Student: What surface does this minibinder cover on its target, the ribosomal silencing factor RsfS from Bacillota?

The target sequence is: MSSKSIEMAHKIANWIEEKKGQNIQILDISELSTLADYFVLASGSSNTQVQSIADFIEEKSAEYKFSLLRKEGYQTGQWILLDYSEVIVHIFQQEEREFYKLEHLWQDAKNIEYPQV

The starting binder is: NHPGESDFQRRMRARMGEPGVDRIFSQNRELVRKLRGYPFDVFERFASYAKSRIAFFREIVEDKGDPALVARFDAGAAEVLAMIAALREEKQ

A model of the two together, with the target as the first chain:
Amino acid sequence: MSSKSIEMAHKIANWIEEKKGQNIQILDISELSTLADYFVLASGSSNTQVQSIADFIEEKSAEYKFSLLRKEGYQTGQWILLDYSEVIVHIFQQEEREFYKLEHLWQDAKNIEYPQV
Amino acid sequence: NHPGESDFQRRMRARMGEPGVDRIFSQNRELVRKLRGYPFDVFERFASYAKSRIAFFREIVEDKGDPALVARFDAGAAEVLAMIAALREEKQ
Repeated sequence: MSSKSIEMAHKIANWIEEKKGQNIQILDISELSTLADYFVLASGSSNTQVQSIADFIEEKSAEYKFSLLRKEGYQTGQWILLDYSEVIVHIFQQEEREFYKLEHLWQDAKNIEYPQV
Repeated sequence: NHPGESDFQRRMRARMGEPGVDRIFSQNRELVRKLRGYPFDVFERFASYAKSRIAFFREIVEDKGDPALVARFDAGAAEVLAMIAALREEKQ
């Protein structure tokens, strides 16, 4: 467990909240997978909002010198993945998230309560 | 330790012995099996993600300087990539 990883996840969640992201969840996957420590999941109401949330995260993460390794799915705005190595951010268009129940792929993950700020 | 290496990378390097490599690919095979029940666009997104993470961890494994471990990693990666290709063909 690393306090830097959870601090990064919380900062990202806060930035998503600033951009009116919805259904924000932090999942602790460190014991289920060796791929990352945390997932941050969130939704936007439109493809444009999903892109805007991702843009904001990139801007703020650069200020904090978090290294973005990969960005995927930006072009469509239906599901954007931002890979910060120890934290993986998933921003979904809300209709797609609900229809596919995508969080069930990690159903055994521990859900860390995200306090409303 | 490597200059500029994050705490996460350091922890992953420590965990990337033979059991760690086996665990990663066991987890990846299970994910691919679950993706059978998802639409093509969801499957493609996770397939792309899995390929990217395999490349990331291969660099970590290679830096350990153990050719047998690299070979084990490559074999596991090949199996997952083959499963992805088979599932892609099935969904098309």

Tutor: It covers a hydrophobic stretch including the target's strand residues W79, L81 and I88, loop residue L35, and helical residues L105 and W106, along with charged residues such as D37 and D83. All structures and outcomes here are computed from a structural model, so they are plausible predictions that no measurement has confirmed.

Student: What does Y49I do in the binder's third helix?

Tutor: It ranks far better than the start. Tyrosine lies against the target's L81 and I88; isoleucine keeps both and also reaches target L35 and R70. A compact aliphatic side chain probably fits this patch better than a long aromatic one. This mutant becomes the baseline.

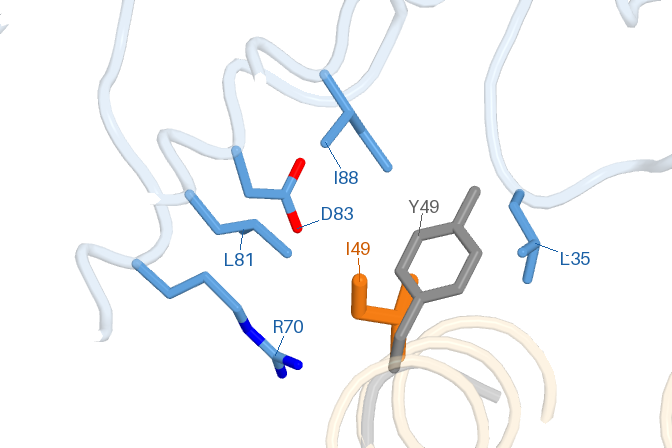
Y49I, with the old side chain in gray, the new one in orange, and target residues including L35, R70, L81 and I88 in blue. Each close-up shows one of several predicted models, with close polar atoms joined by dashes; some don't hold up in repeat predictions, and the text doesn't count them.

Student: What about F8W, Y38E and R45M together?

Tutor: The ranking hardly moves, so the baseline stays. Binder W8 trades target D37 for S85, E38 keeps only target L105, and M45 retains arginine's packing without its salt bridge or hydrogen bond. Either those polar links matter little or the substitutions offset one another.

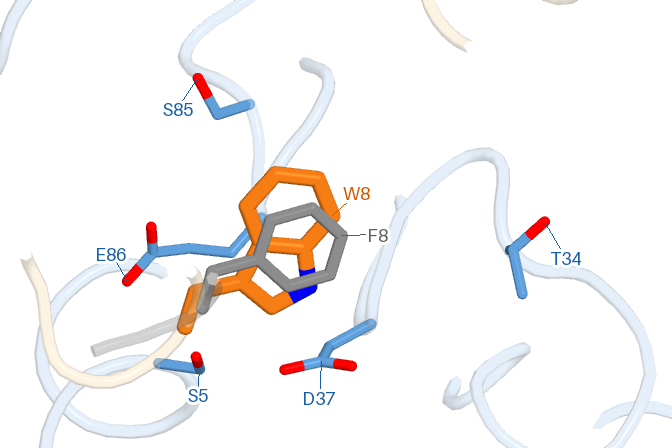
F8W beside target D37, S85 and E86.

Student: And L35F with Y38F on the binder?

Tutor: That mutant scores far below the baseline. Binder F35 rests more fully on target L105, while F38 keeps tyrosine's packing but loses its hydrogen bonds to target H104 and the L105 backbone. The mutant containing Y38E tolerates losing those bonds, so bulk at position 35 is a suspect, though unproven.

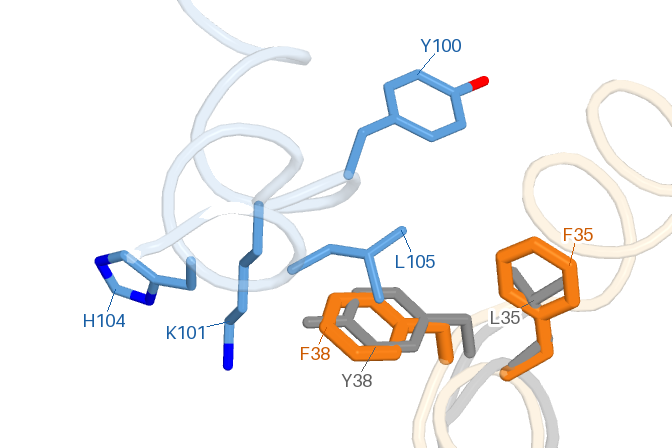
L35F and Y38F near target K101, H104 and L105.

Student: How do Q27Y, L31F and D41L fare?

Tutor: The modelled interaction gets weaker. Binder Q27 and D41 hydrogen-bond to the target's E31 backbone and Y100, respectively, and their replacements do not. Binder F31 gains target L105 and L41 gains target W79, but the extra hydrophobic contact apparently fails to compensate. No single substitution can be blamed.

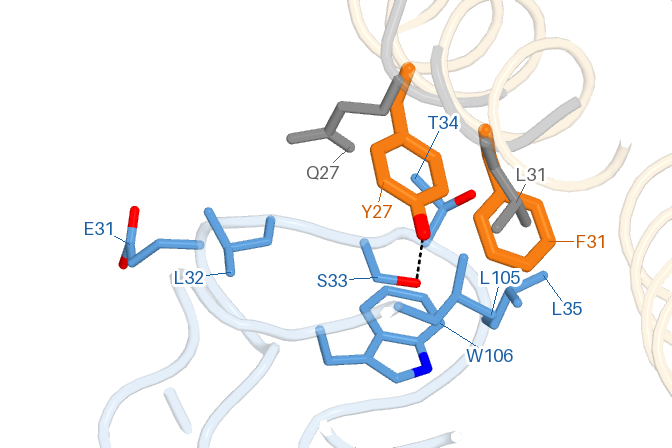
Q27Y and L31F with target E31, L32, L105 and W106.

Student: What does L31V do alone?

Tutor: Computed binding goes down sharply. From the binder's second helix, leucine spans target L35 and W106, whereas valine reaches only W106. It seems too short to bridge them.

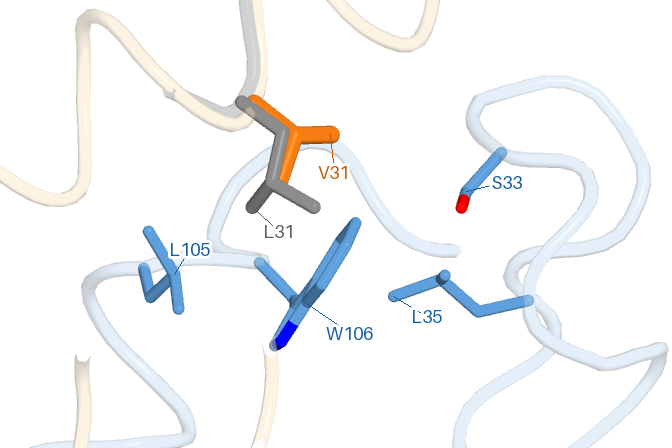
L31V near target L35, L105 and W106.

Student: Suppose the substitutions are L31Q, D41S and R53F?

Tutor: This mutant ranks far worse, and it has no reliable placement on the target, so its contacts are unknown. In the baseline, binder R53 forms a salt bridge with target D83 and hydrogen-bonds to the backbone of target L35 and S85. Phenylalanine can do neither, and glutamine puts a polar group at hydrophobic position 31. Either could contribute, as could D41S.

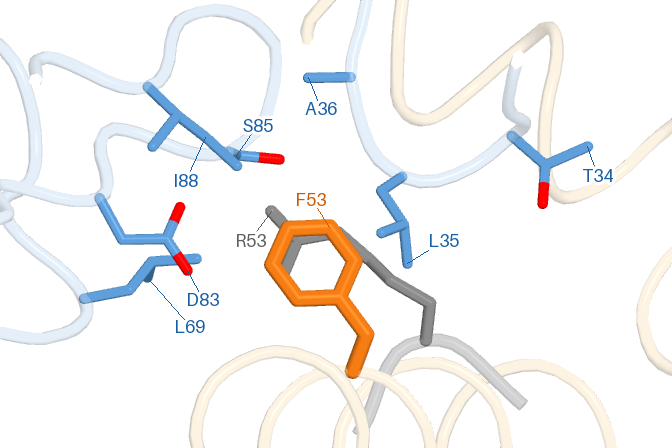
R53F among target L35, D83 and S85.

Student: What happens with Y38H, in the loop before the binder's third helix?

Tutor: It scores level with the baseline and is not kept. Histidine stays against target L105 but gives up target K101 and tyrosine's hydrogen bonds. Those bonds look dispensable, although a new salt bridge from binder K34 to target D108 may make up some of the difference.

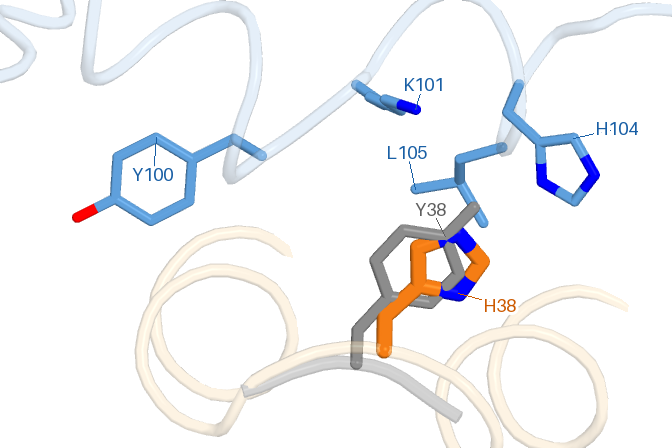
Y38H beside target K101, H104 and L105.

Student: How about M12Q, Q27M and F57Q?

Tutor: Computed binding is essentially unchanged, and the baseline stands. Binder M27 still lies along target L32 and S33, without glutamine's hydrogen bond to the E31 backbone, suggesting that bond is not essential. Binder position 12 only grazes target T34 either way, and position 57 loosens its contact with it.

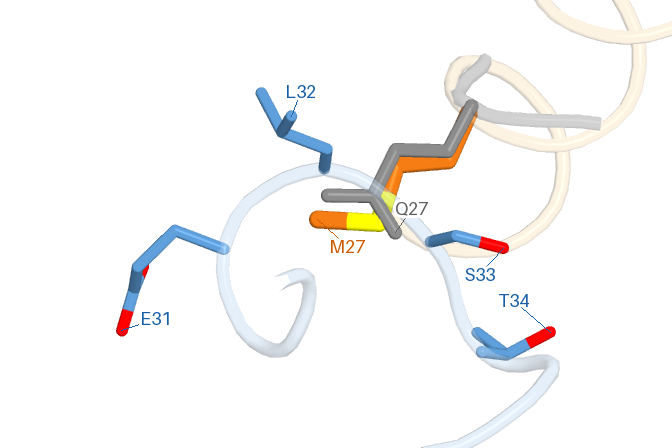
Q27M along target E31, L32 and S33.

Student: And K34E, A50M and F57L?

Tutor: The result is about a tie, so none is carried forward. Binder position 34 still meets target L105 despite the charge reversal, position 50 still just brushes target L35, and position 57 stays on target T34. Such similar contacts fit the similar ranking.

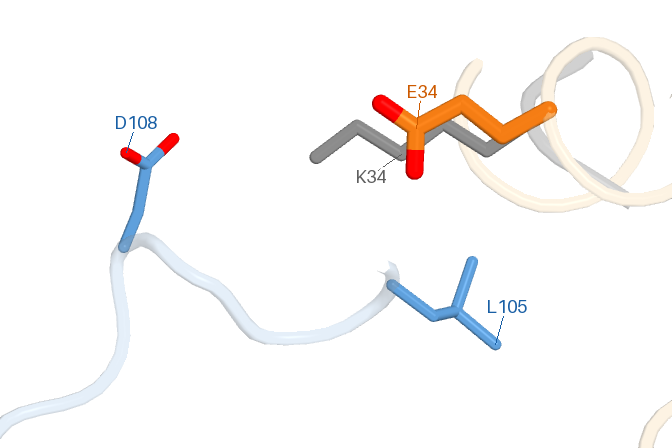
K34E near target L105 and D108.

Student: What does R45L do by itself?

Tutor: It is predicted to destabilize the complex. Leucine keeps the packing against target E72, W79 and L81, but loses the salt bridge to E72 and the hydrogen bond to the W79 backbone. Yet the mutant containing R45M loses both and holds level, so the contacts do not fully explain this. Leucine's branched shape may suit the site less than a long, flexible chain.

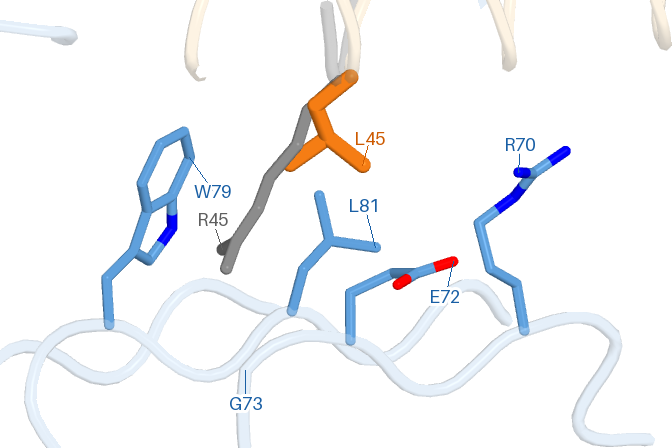
R45L against target E72, W79 and L81.

Student: What if R45M comes with D41E and I49L?

Tutor: The modelled interaction stays about as strong, leaving the baseline in place. Binder M45 again keeps the packing without the polar links, which supports the idea about shape. Binder E41 loses the hydrogen bond to target Y100, and L49 holds target L81 and I88 while letting go of L35 and R70.

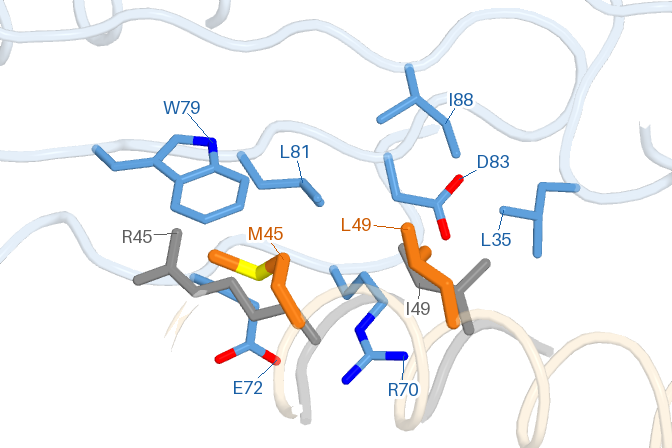
I49L and R45M with target E72, W79, L81 and I88.

Student: Where do Q27F, V42L and F57L land?

Tutor: Far below the baseline. Binder F27 lies against target E31 instead of hydrogen-bonding to it, L42 keeps target W79 and Y100, and L57 only skims target T34. Binder I49 also loses target L81. Since F57L is tolerated in another combination, added bulk at 27 or 42 may be shifting the fit.

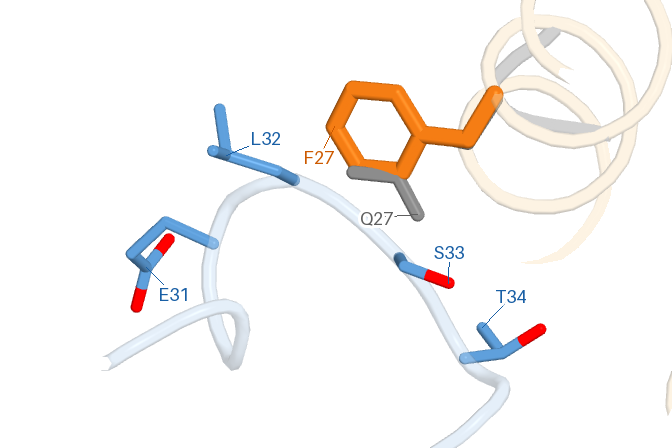
Q27F beside target E31, L32 and S33.

Student: What about R11S, I49W and R53T?

Tutor: They are predicted to destabilize the complex severely, and no trustworthy bound arrangement emerges. The binder loses the arginines that pair with target D37 and D83, while tryptophan brings a large ring to a site where isoleucine outranks tyrosine. Lost charge pairing and crowding are both plausible, but cannot be separated.

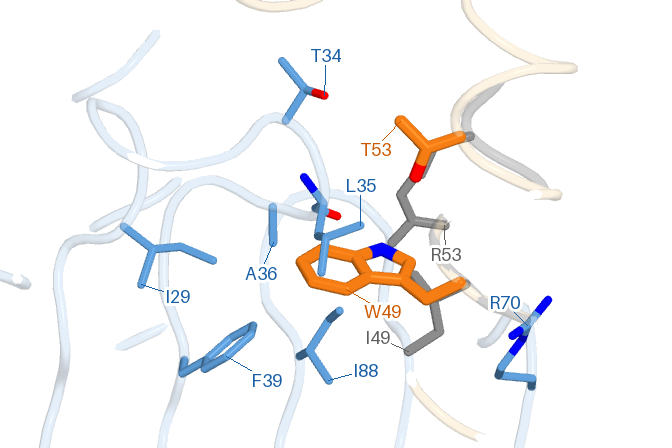
I49W and R53T, laid onto the baseline's pose, near target L35, F39, R70 and I88.

Student: And I49L with nothing else changed?

Tutor: It ranks about the same, so isoleucine stays. Leucine keeps target L81 and I88 but not L35 or R70. This suggests that isoleucine's advantage over tyrosine comes more from its size and aliphatic character than from those extra contacts.

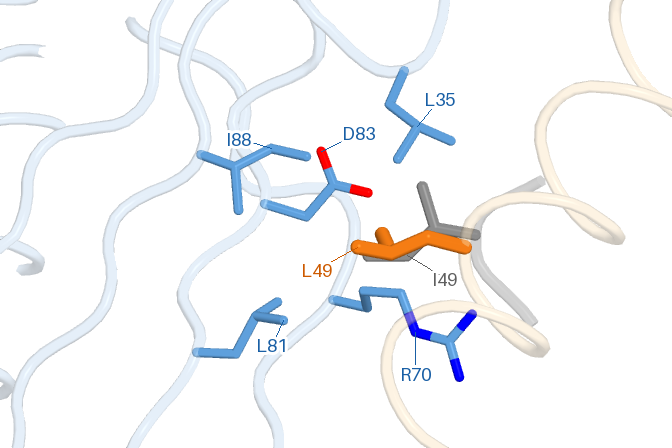
I49L among target L35, R70, L81 and I88.

Student: What comes of V42T, R45K and F46M in the binder's third helix?

Tutor: Computed binding goes up, making this the new baseline. Threonine, similar in size to valine, keeps target W79 and adds a hydrogen bond to the target's Y100 backbone. Lysine lies on target W79 and L81 without arginine's polar links. Methionine keeps target F39, L102, L105 and W106 but gives up L35, W79 and H90. The new bond or methionine's flexibility may help, but the credit belongs to the group.

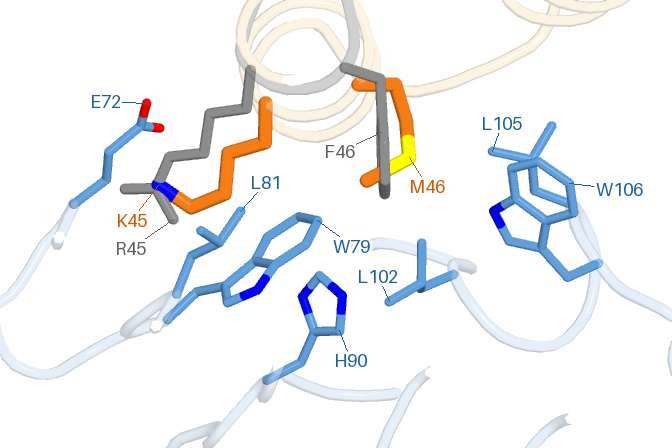
F46M and R45K with target W79, L81, L102, L105 and W106.

Student: What do A50M and F56M do on that baseline?

Tutor: The modelled interaction gets stronger, and both are kept. Binder M50 settles against target L35, which alanine hardly reaches. Binder M56 lightly touches target L69 and S85, where the baseline's phenylalanine has no lasting contact. Filling space beside target L35 is an appealing explanation, but A50M also appears in a mutant that ties, so its effect may depend on its neighbours.

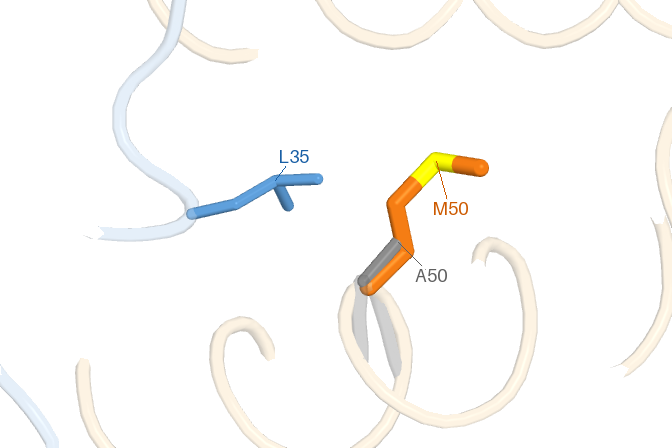
A50M beside target L35.

Student: Which design ranks best overall?

Tutor: The one carrying V42T, R45K, F46M, Y49I, A50M and F56M. It ranks far better than the start, and its interface is predicted with confidence.

Its sequence is: NHPGESDFQRRMRARMGEPGVDRIFSQNRELVRKLRGYPFDTFEKMASIMKSRIAMFREIVEDKGDPALVARFDAGAAEVLAMIAALREEKQ

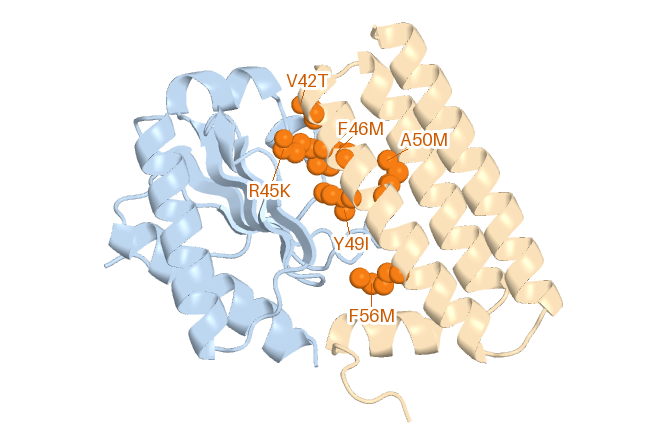
The whole final complex, with the target in pale blue, the binder in pale orange, and side chains that differ from the start as orange spheres.

Student: So what does this target want from a binder?

Tutor: The predictions favor hydrophobic side chains of the right size. The clearest cases are isoleucine or leucine at binder position 49, over target L81 and I88, and leucine at 31, against target W106. As a group, they favor a small hydrogen-bonding residue at binder position 42, a long, flexible one at 45 across target W79, and methionine at 46; methionines at 50 and 56 are favored as a pair. Binder R11 and R53 seem worth keeping opposite target D37 and D83, though neither is changed alone.

Binder positions 12, 34, 38 and 57 tolerate at least some variation. The predictions argue against large rings at 49, valine at 31 and leucine at 45. Less certainly, because the evidence comes from combined substitutions, they also argue against aromatics at binder positions 27 and 35 and extra bulk at 42.